# Design review of a nanobody against an SseB family protein

The target is an SseB family protein from Phascolarctobacterium succinatutens.

Target sequence: MLHPSTDIIMNAQQFFAADQSEANLVKLLHAVSVMLQEGAEVLIPTAADAPEGQLLLQTQTTESGLEYMTAYSSKEAYEQGEPCNVISRPLVNYFEAILQMDGIAGIIFNPA

Starting nanobody, numbered sequentially along the chain: EVQLVESGGGLVQAGGSLRLSCVASGITVLGFVMAWYRQPPGNERDWVATIGPGRTNYADSVKGRFTVSRDNAKNTLYLQMNSLEPEDTATYYCWDILNDIWGQGTLVTVSS

Folding the sequences together gives this model.
């Protein structure tokens, strides 16, 4: 990211990518907390081949074998990523759904 | 508009079985994470079971007796309840977690 944006997640990620200090980690965690408190929506990638009337959400698996759900924190973040179908839902609803699934380690925001 | 409608509740003697259905209508994300909750008379709503992609989870009080399943072609979530006990008496609700939509509930009464 070359410019500041109103997307507090993107901004916090830039700081943490540049300097992986505890202070910048706290900044990222704070940005997530603000989104949750404000009922902010995120864009959730979906599989294009889902059965009619249904939506299949995508996961990513890290090199260590951990499985994560993904989300874009804003339209700006989405437009910088790989083209994909998305739905928009409150982050708090997405977290609740993920917390009820076994085997999902968390959410990756703004995947490359 | 997404709507959830539960059915299949009724009066049953202890030891009996019932199958509850939760039918989703409208364009929906039925195939992600769905849950069953129940509200005993005069009490708070308690978690019963959750079903996600390739994942199921149950409250300890119903393990081995209840089975959650779904038929995505019919947009229907099921709760099979076996070996029913008077303590299972409650209004049963289905919940579409990502959309934060609840059904109206279906009453199950288990007599001794």
């Amino acid at each position: 990211m070359l410019h500041p944006s109103t997307d507090i997640i993107m901004n916090a990620q830039q700081f943490f990518a540049a300097d992986q200090s505890e202070a910048n980690l706290v900044k990222l965690l704070h940005a997530v907390s603000v989104m949750l408190q404000e009922g902010a929506e995120v864009l959730i990638p979906t599989a294009a081949d889902a059965p009619e009337g249904q939506l299949l959400l995508q996961t990513q698996t890290t090199e260590s074998g951990l499985e994560y759900m993904t989300a874009y924190s804003s339209k700006e973040a989405y437009e910088q990523g790989e083209p994909c179908n998305v739905i928009s839902r409150p982050l708090v609803n997405y977290f609740e759904a993920i917390l009820q699934m076994d085997g999902i380690a968390g959410i990756i925001f703004n995947p490359a | 508009e997404v709507q959830l409608v539960e059915s299949g509740g009724g009066l049953v003697q202890a030891g009996g079985s019932l199958r509850l259905s939760c039918v989703a209508s409208g364009i929906t994300v039925l195939g992600f994470v769905m849950a069953w909750y129940r509200q005993p008379p005069g009490n708070e709503r308690d978690w019963v079971a959750t079903i996600g992609p390739g994942r199921t989870n149950y409250a300890d009080s119903v393990k081995g007796r209840f089975t959650v399943s779904r038929d995505n072609a019919k947009n229907t979530l099921y709760l099979q309840m076996n070996s029913l006990e008077p303590e299972d008496t409650a209004t049963y609700y289905c919940w579409d977690i990502l959309n934060d939509i609840w059904g109206q509930g279906t009453l199950v009464t288990v007599s001794s």

All structures and binding effects described here are predicted by computation, and none is measured.

## CDR2 and CDR1 around the target's Gln100

Round 1 makes the replacement T50R, which is predicted to impair binding severely. In the starting design, the first reference, Thr50 of CDR2 lies against the target's Gln100 and hydrogen bonds to it. With arginine the nanobody cannot be placed reliably, which suggests that a long, charged side chain does not fit where a short, polar one sits.

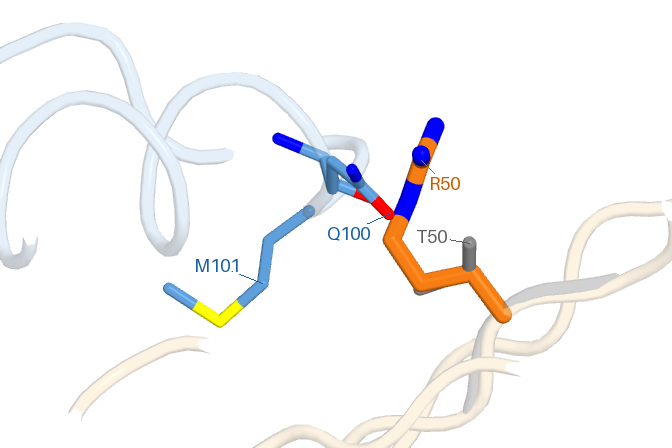
T50R laid onto the earlier design's pose, with the old side chain in gray, the new one in orange and the target's Gln100 and Met101 in blue. These views use one predicted model apiece and draw its polar contacts as dashes; the text follows the consensus of the predictions, so the two can differ.

Round 2 tries V33G in CDR1, and predicted binding is essentially unchanged. Val33 rests on the target's Ala97 and Met101, which glycine hardly reaches. Contacts elsewhere are traded, perhaps evening things out: the binder's Pro53 gains the target's Thr59 and its Asn57 gains Gln100 and Asp102, while its Arg55 and Ile97 lose some packing. The reference keeps valine.

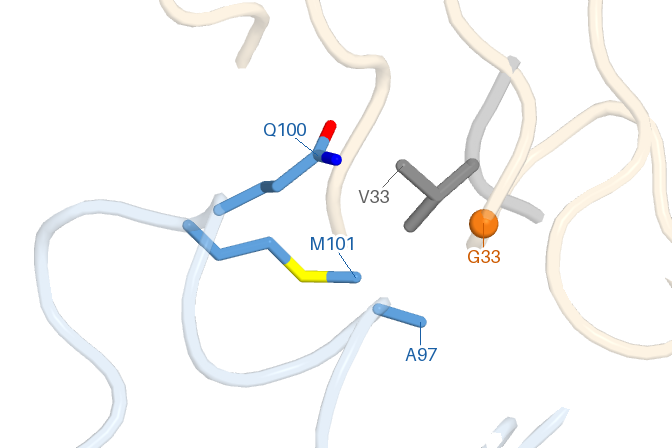
V33G beside the target's Ala97, Gln100 and Met101.

## The three loops, from the target's Tyr94 to its Gln54

Round 3, L98F, brings a large predicted loss. Leu98 of CDR3 sits against the target's Arg89 and Tyr94, and its backbone hydrogen bonds to Asn93. The variant has no dependable binding geometry, possibly because a rigid ring cannot fit the space that a branched leucine fills.

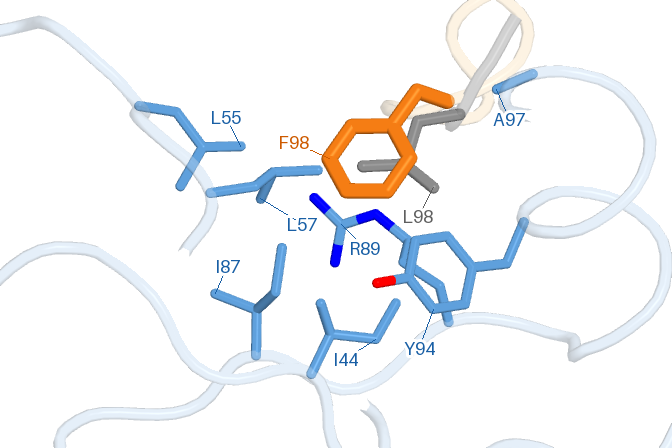
L98F among the target's Ile44, Leu55, Leu57, Ile87, Arg89, Tyr94 and Ala97.

Round 4 combines G31D in CDR1 with L98Y, and the variant is predicted to bind far more weakly. Gly31 only grazes the target's Leu55, and the new complex is too uncertain to assign contacts. Neither replacement is tested alone, although the previous round makes a ring in place of Leu98 a plausible cause.

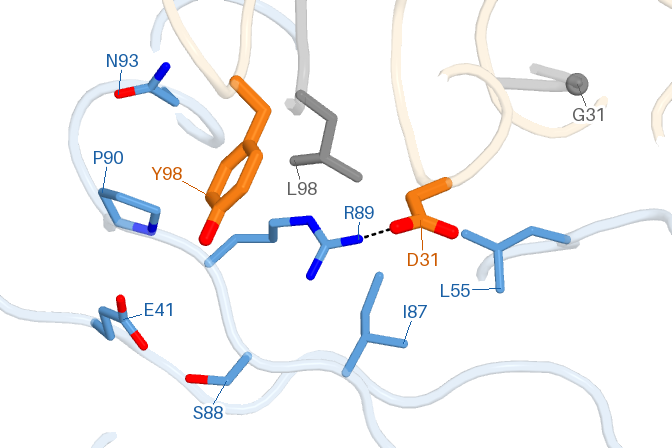
G31D and L98Y with the target's Glu41, Leu55, Ile87, Ser88, Arg89, Pro90 and Asn93.

In round 5, R55K in CDR2 is predicted to impair binding greatly. Arg55 forms a salt bridge with the target's Glu67, hydrogen bonds to the backbone of Asp102 and lies along Met101, Asp102 and Ile104. Lysine keeps the charge but yields no trustworthy placement. The site probably needs arginine's reach and its flat guanidinium group, which can serve several partners at once.

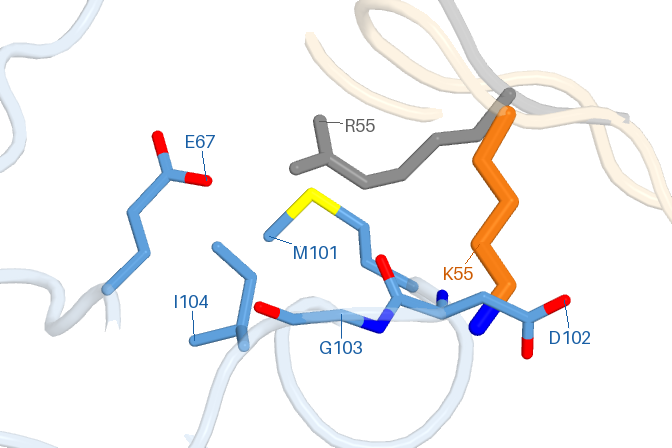
R55K laid onto the earlier design's pose, with the target's Glu67, Met101, Asp102, Gly103 and Ile104.

Round 6 introduces G31L, and the nanobody is predicted to bind more tightly. Where glycine offers almost no contact, Leu31 leans on Gln54 in a target loop. The binder's Phe32 moves from the target's Met69, Ala97 and Met101 to Leu55, and its Leu98 picks up the target's Leu57. The gain may come from the added side chain or from a resettling of CDR1. This design becomes the reference.

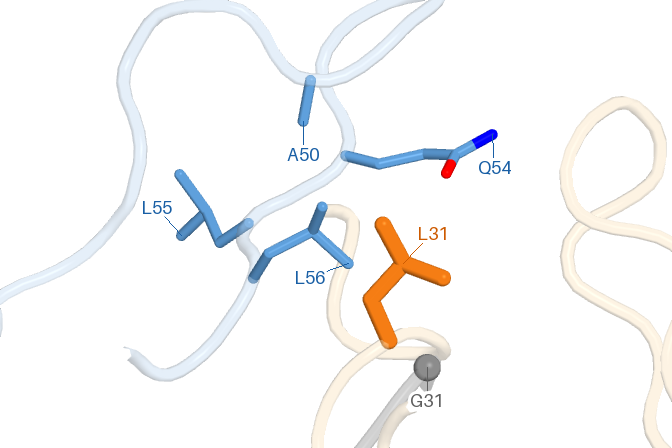
G31L next to the target's Ala50, Gln54, Leu55 and Leu56.

## The base of CDR1 opposite the target's Gln100

Round 7 tests A35L, with a large predicted loss. Like alanine, leucine scarcely meets the target's Gln100, but the nanobody shifts. Its Tyr37 loses a hydrogen bond to Gln100, its Arg55 loses the salt bridge to Glu67, and its Phe32 exchanges the target's Leu55 for Met101. The extra bulk appears to displace useful contacts.

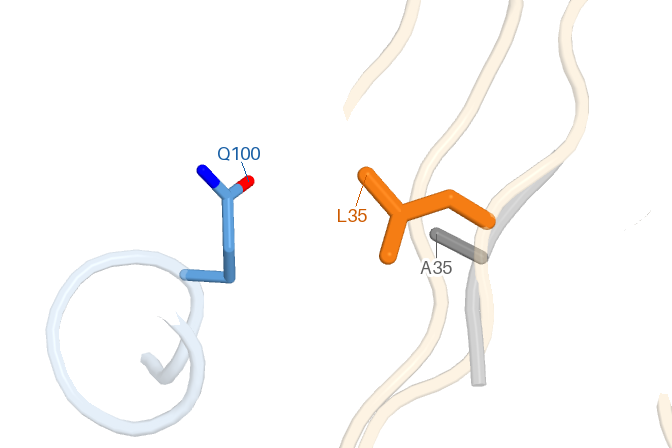
A35L opposite the target's Gln100.

Round 8 puts A35N at the same position and is also predicted to impair binding sharply. Asn35 does hydrogen bond to the target's Gln100, but the bond from the binder's Tyr37 disappears. The binder's Arg55 leaves Ile104, and its Phe32 moves from the target's Leu55 to Tyr94, Ala97 and Met101. Both larger side chains cost the Tyr37 bond, suggesting that position 35 needs to stay small.

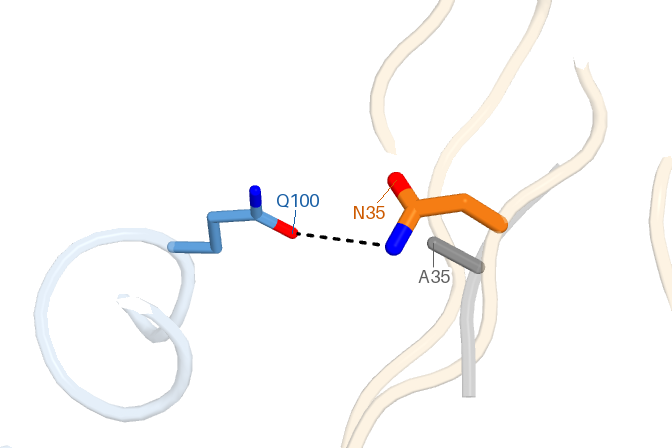
A35N opposite the target's Gln100.

## Side chains along the target's loops and helix

Round 9, L31V, makes no appreciable difference to predicted binding. Valine gives up leucine's contact with the target's Gln54 and finds no lasting substitute. That contact alone is therefore unlikely to explain round 6, and replacing a flexible glycine may matter more. Leu31 stays in the reference.

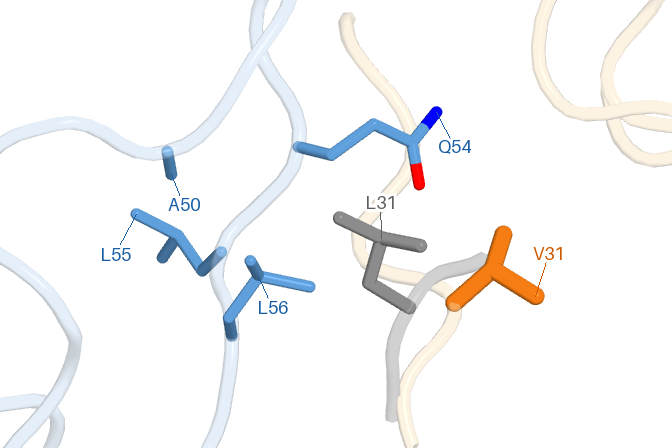
L31V near the target's Ala50, Gln54, Leu55 and Leu56.

With V33A in round 10, the nanobody is predicted to bind much more weakly. Val33 touches the target's Ala97 and Met101, and the alanine variant has no well-defined position on the target. Lost packing is an inadequate explanation, since the still smaller glycine is tolerated in the starting design. The contacts leave this result unexplained.

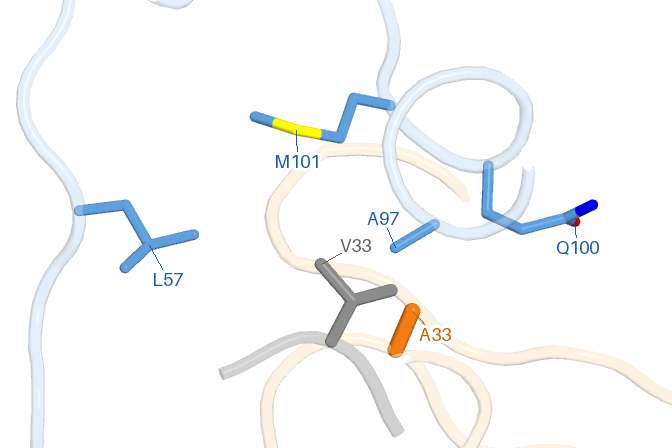
V33A with the target's Leu57, Ala97, Gln100 and Met101.

Round 11 makes I97G in CDR3, and the predicted loss is large. Ile97 covers Glu96, Ala97 and Gln100 on the target's helix, and no reliable complex emerges without it. Glycine removes that nonpolar cover and may also loosen the loop that holds the binder's Leu98.

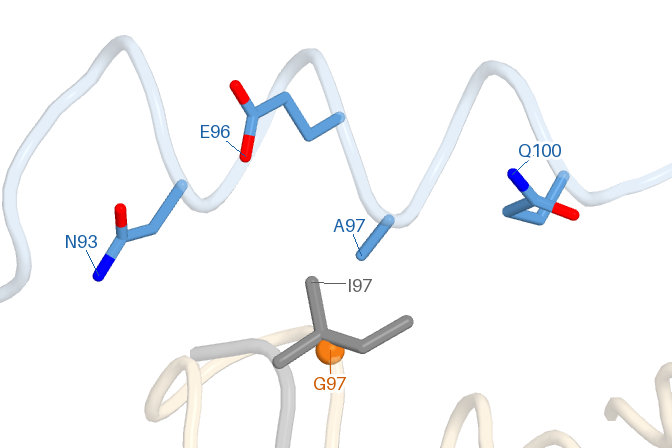
I97G against the target's Asn93, Glu96, Ala97 and Gln100.

Round 12 pairs L31I with D100S in CDR3, which together are predicted to impair binding heavily. Ile31 lacks leucine's contact with the target's Gln54, while Ser100 hydrogen bonds to the target's Asn93, which Asp100 only brushes. Meanwhile the binder's Trp95 comes off Glu96 and its Leu98 comes off Leu57. The lost packing may outweigh the new bond, but the effects of the two replacements cannot be separated.

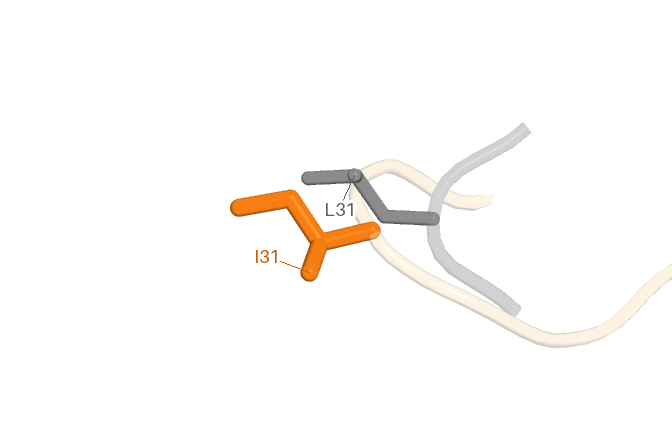
L31I with the old binder laid onto the new pose, and no target residue close enough to be drawn.

Round 13 repeats R55K, now with Leu31 present, and again gives a large predicted loss. In this reference Arg55 still links the target's Glu67 to the Asp102 backbone while resting on Met101 and Ile104. Lysine once more leaves the placement uncertain, supporting the inference that positive charge alone is insufficient.

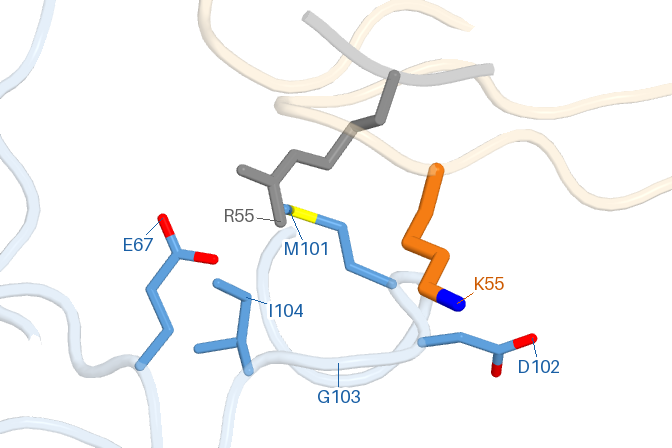
R55K with the target's Glu67, Met101, Asp102, Gly103 and Ile104.

## The loops around the target's Leu57, Glu67 and Asn93

Round 14 brings F32D to CDR1 and is predicted to improve binding. Phe32 lies against the target's Leu55, Leu57 and Ile87, whereas Asp32 meets Leu56 and Leu57 and hydrogen bonds to the Leu57 backbone. The binder's Leu30 now covers the target's Leu55. Even a run of leucines has polar backbone groups, and aspartate seems to use one while a neighbor takes over the nonpolar packing. The new reference carries G31L and F32D.

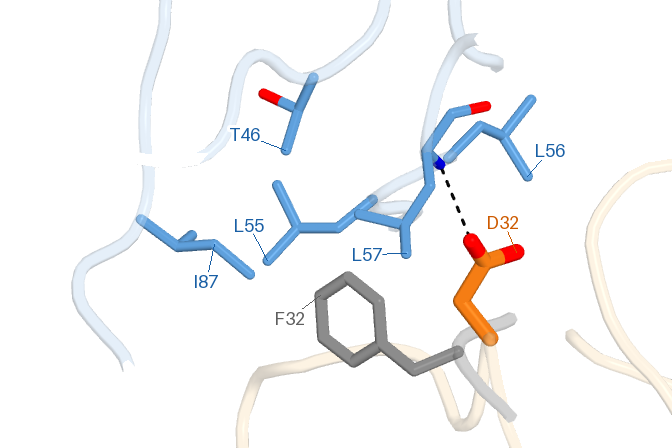
F32D beside the target's Thr46, Leu55, Leu56, Leu57 and Ile87.

After P53A in round 15, predicted binding stays about level. Pro53 of CDR2 contacts the target's Leu57 and Met101, and alanine retains only Met101. The proline ring thus seems dispensable here, though the reference keeps it.

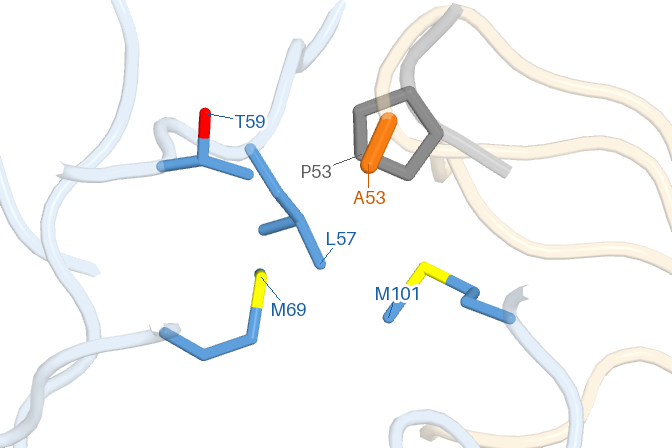
P53A with the target's Leu57, Thr59, Met69 and Met101.

Round 16 tries R55V, and the variant is predicted to bind far more weakly. A short, nonpolar valine can reproduce neither arginine's salt bridge to the target's Glu67 nor its hydrogen bond to the Asp102 backbone. That is probably why no convincing complex is found.

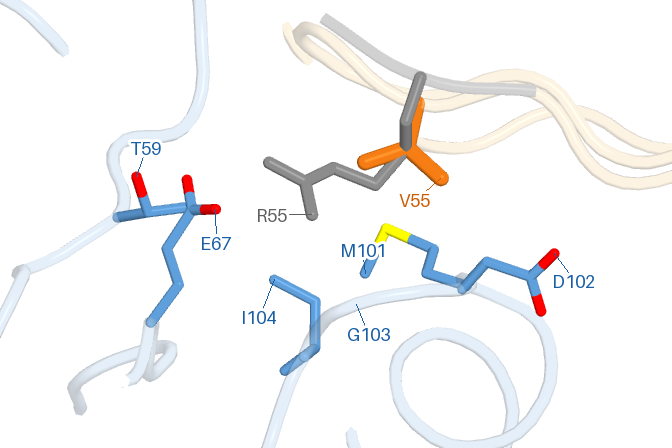
R55V laid onto the earlier design's pose, with the target's Thr59, Glu67, Met101, Asp102, Gly103 and Ile104.

Round 17 joins V33G with D100N, for a predicted gain. Gly33 gives up valine's packing against the target's Ala97, and Asn100, like aspartate, hardly reaches the target's Asn93. The new contacts arise elsewhere: the binder's Val29 forms backbone-to-backbone hydrogen bonds with the target's Gly53 and Leu55, and its Leu31 settles on Gln54, although its Arg55 leaves Met101. Glycine may let CDR1 line up with the target loop, but neither replacement is tested alone on this reference, so the credit belongs to the pair. Both are carried forward.

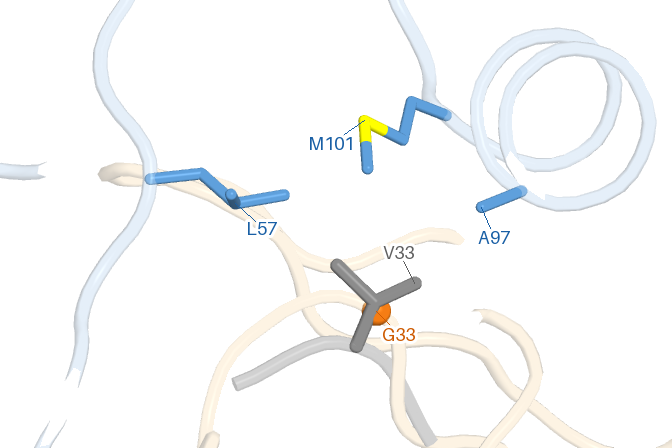
V33G near the target's Leu57, Ala97 and Met101.

## The whole interface

The best design comes from round 17 and carries G31L, F32D, V33G and D100N. It is predicted to bind much more tightly than the starting nanobody, and its interface is modelled with confidence.

Final sequence: EVQLVESGGGLVQAGGSLRLSCVASGITVLLDGMAWYRQPPGNERDWVATIGPGRTNYADSVKGRFTVSRDNAKNTLYLQMNSLEPEDTATYYCWDILNNIWGQGTLVTVSS

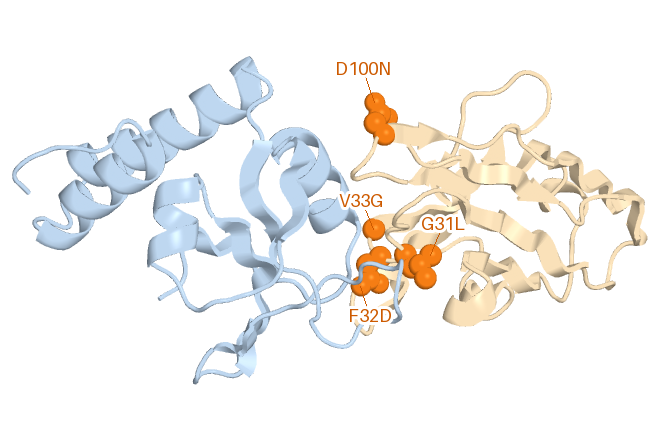
The whole final complex, with the target in pale blue, the binder in pale orange and the side chains that differ from the start as orange spheres.

Along the target loop from Gly53 to Leu57, the predictions favor a CDR1 that combines backbone hydrogen bonds with nonpolar packing. The binder's Val29 and Leu31 pair with the target backbone, and its Leu30 covers Leu55, Leu57 and Ile87. Position 32 does better with aspartate, a short hydrogen bond acceptor, than with phenylalanine, and position 31 accepts leucine or valine.

On the target's helix, they favor aliphatic side chains at binder positions 97 and 98, flanked by Trp95 against the target's Glu96 and Asn99 bonded to its Arg89. The target's Gln100 takes hydrogen bonds from the binder's Tyr37, Trp47 and short, polar Thr50, with a small Ala35 nearby. Binder position 55 calls for arginine to span the target's Glu67 and Asp102, while position 53 tolerates proline or alanine.

The predictions argue against lysine or valine at binder position 55, arginine at 50, larger residues at 35, glycine at 97 and aromatic rings at 98. At position 33 they allow valine or glycine but disfavor alanine. They also disfavor the variants that add a hydrogen bond at position 35 or 100 while losing established contacts nearby.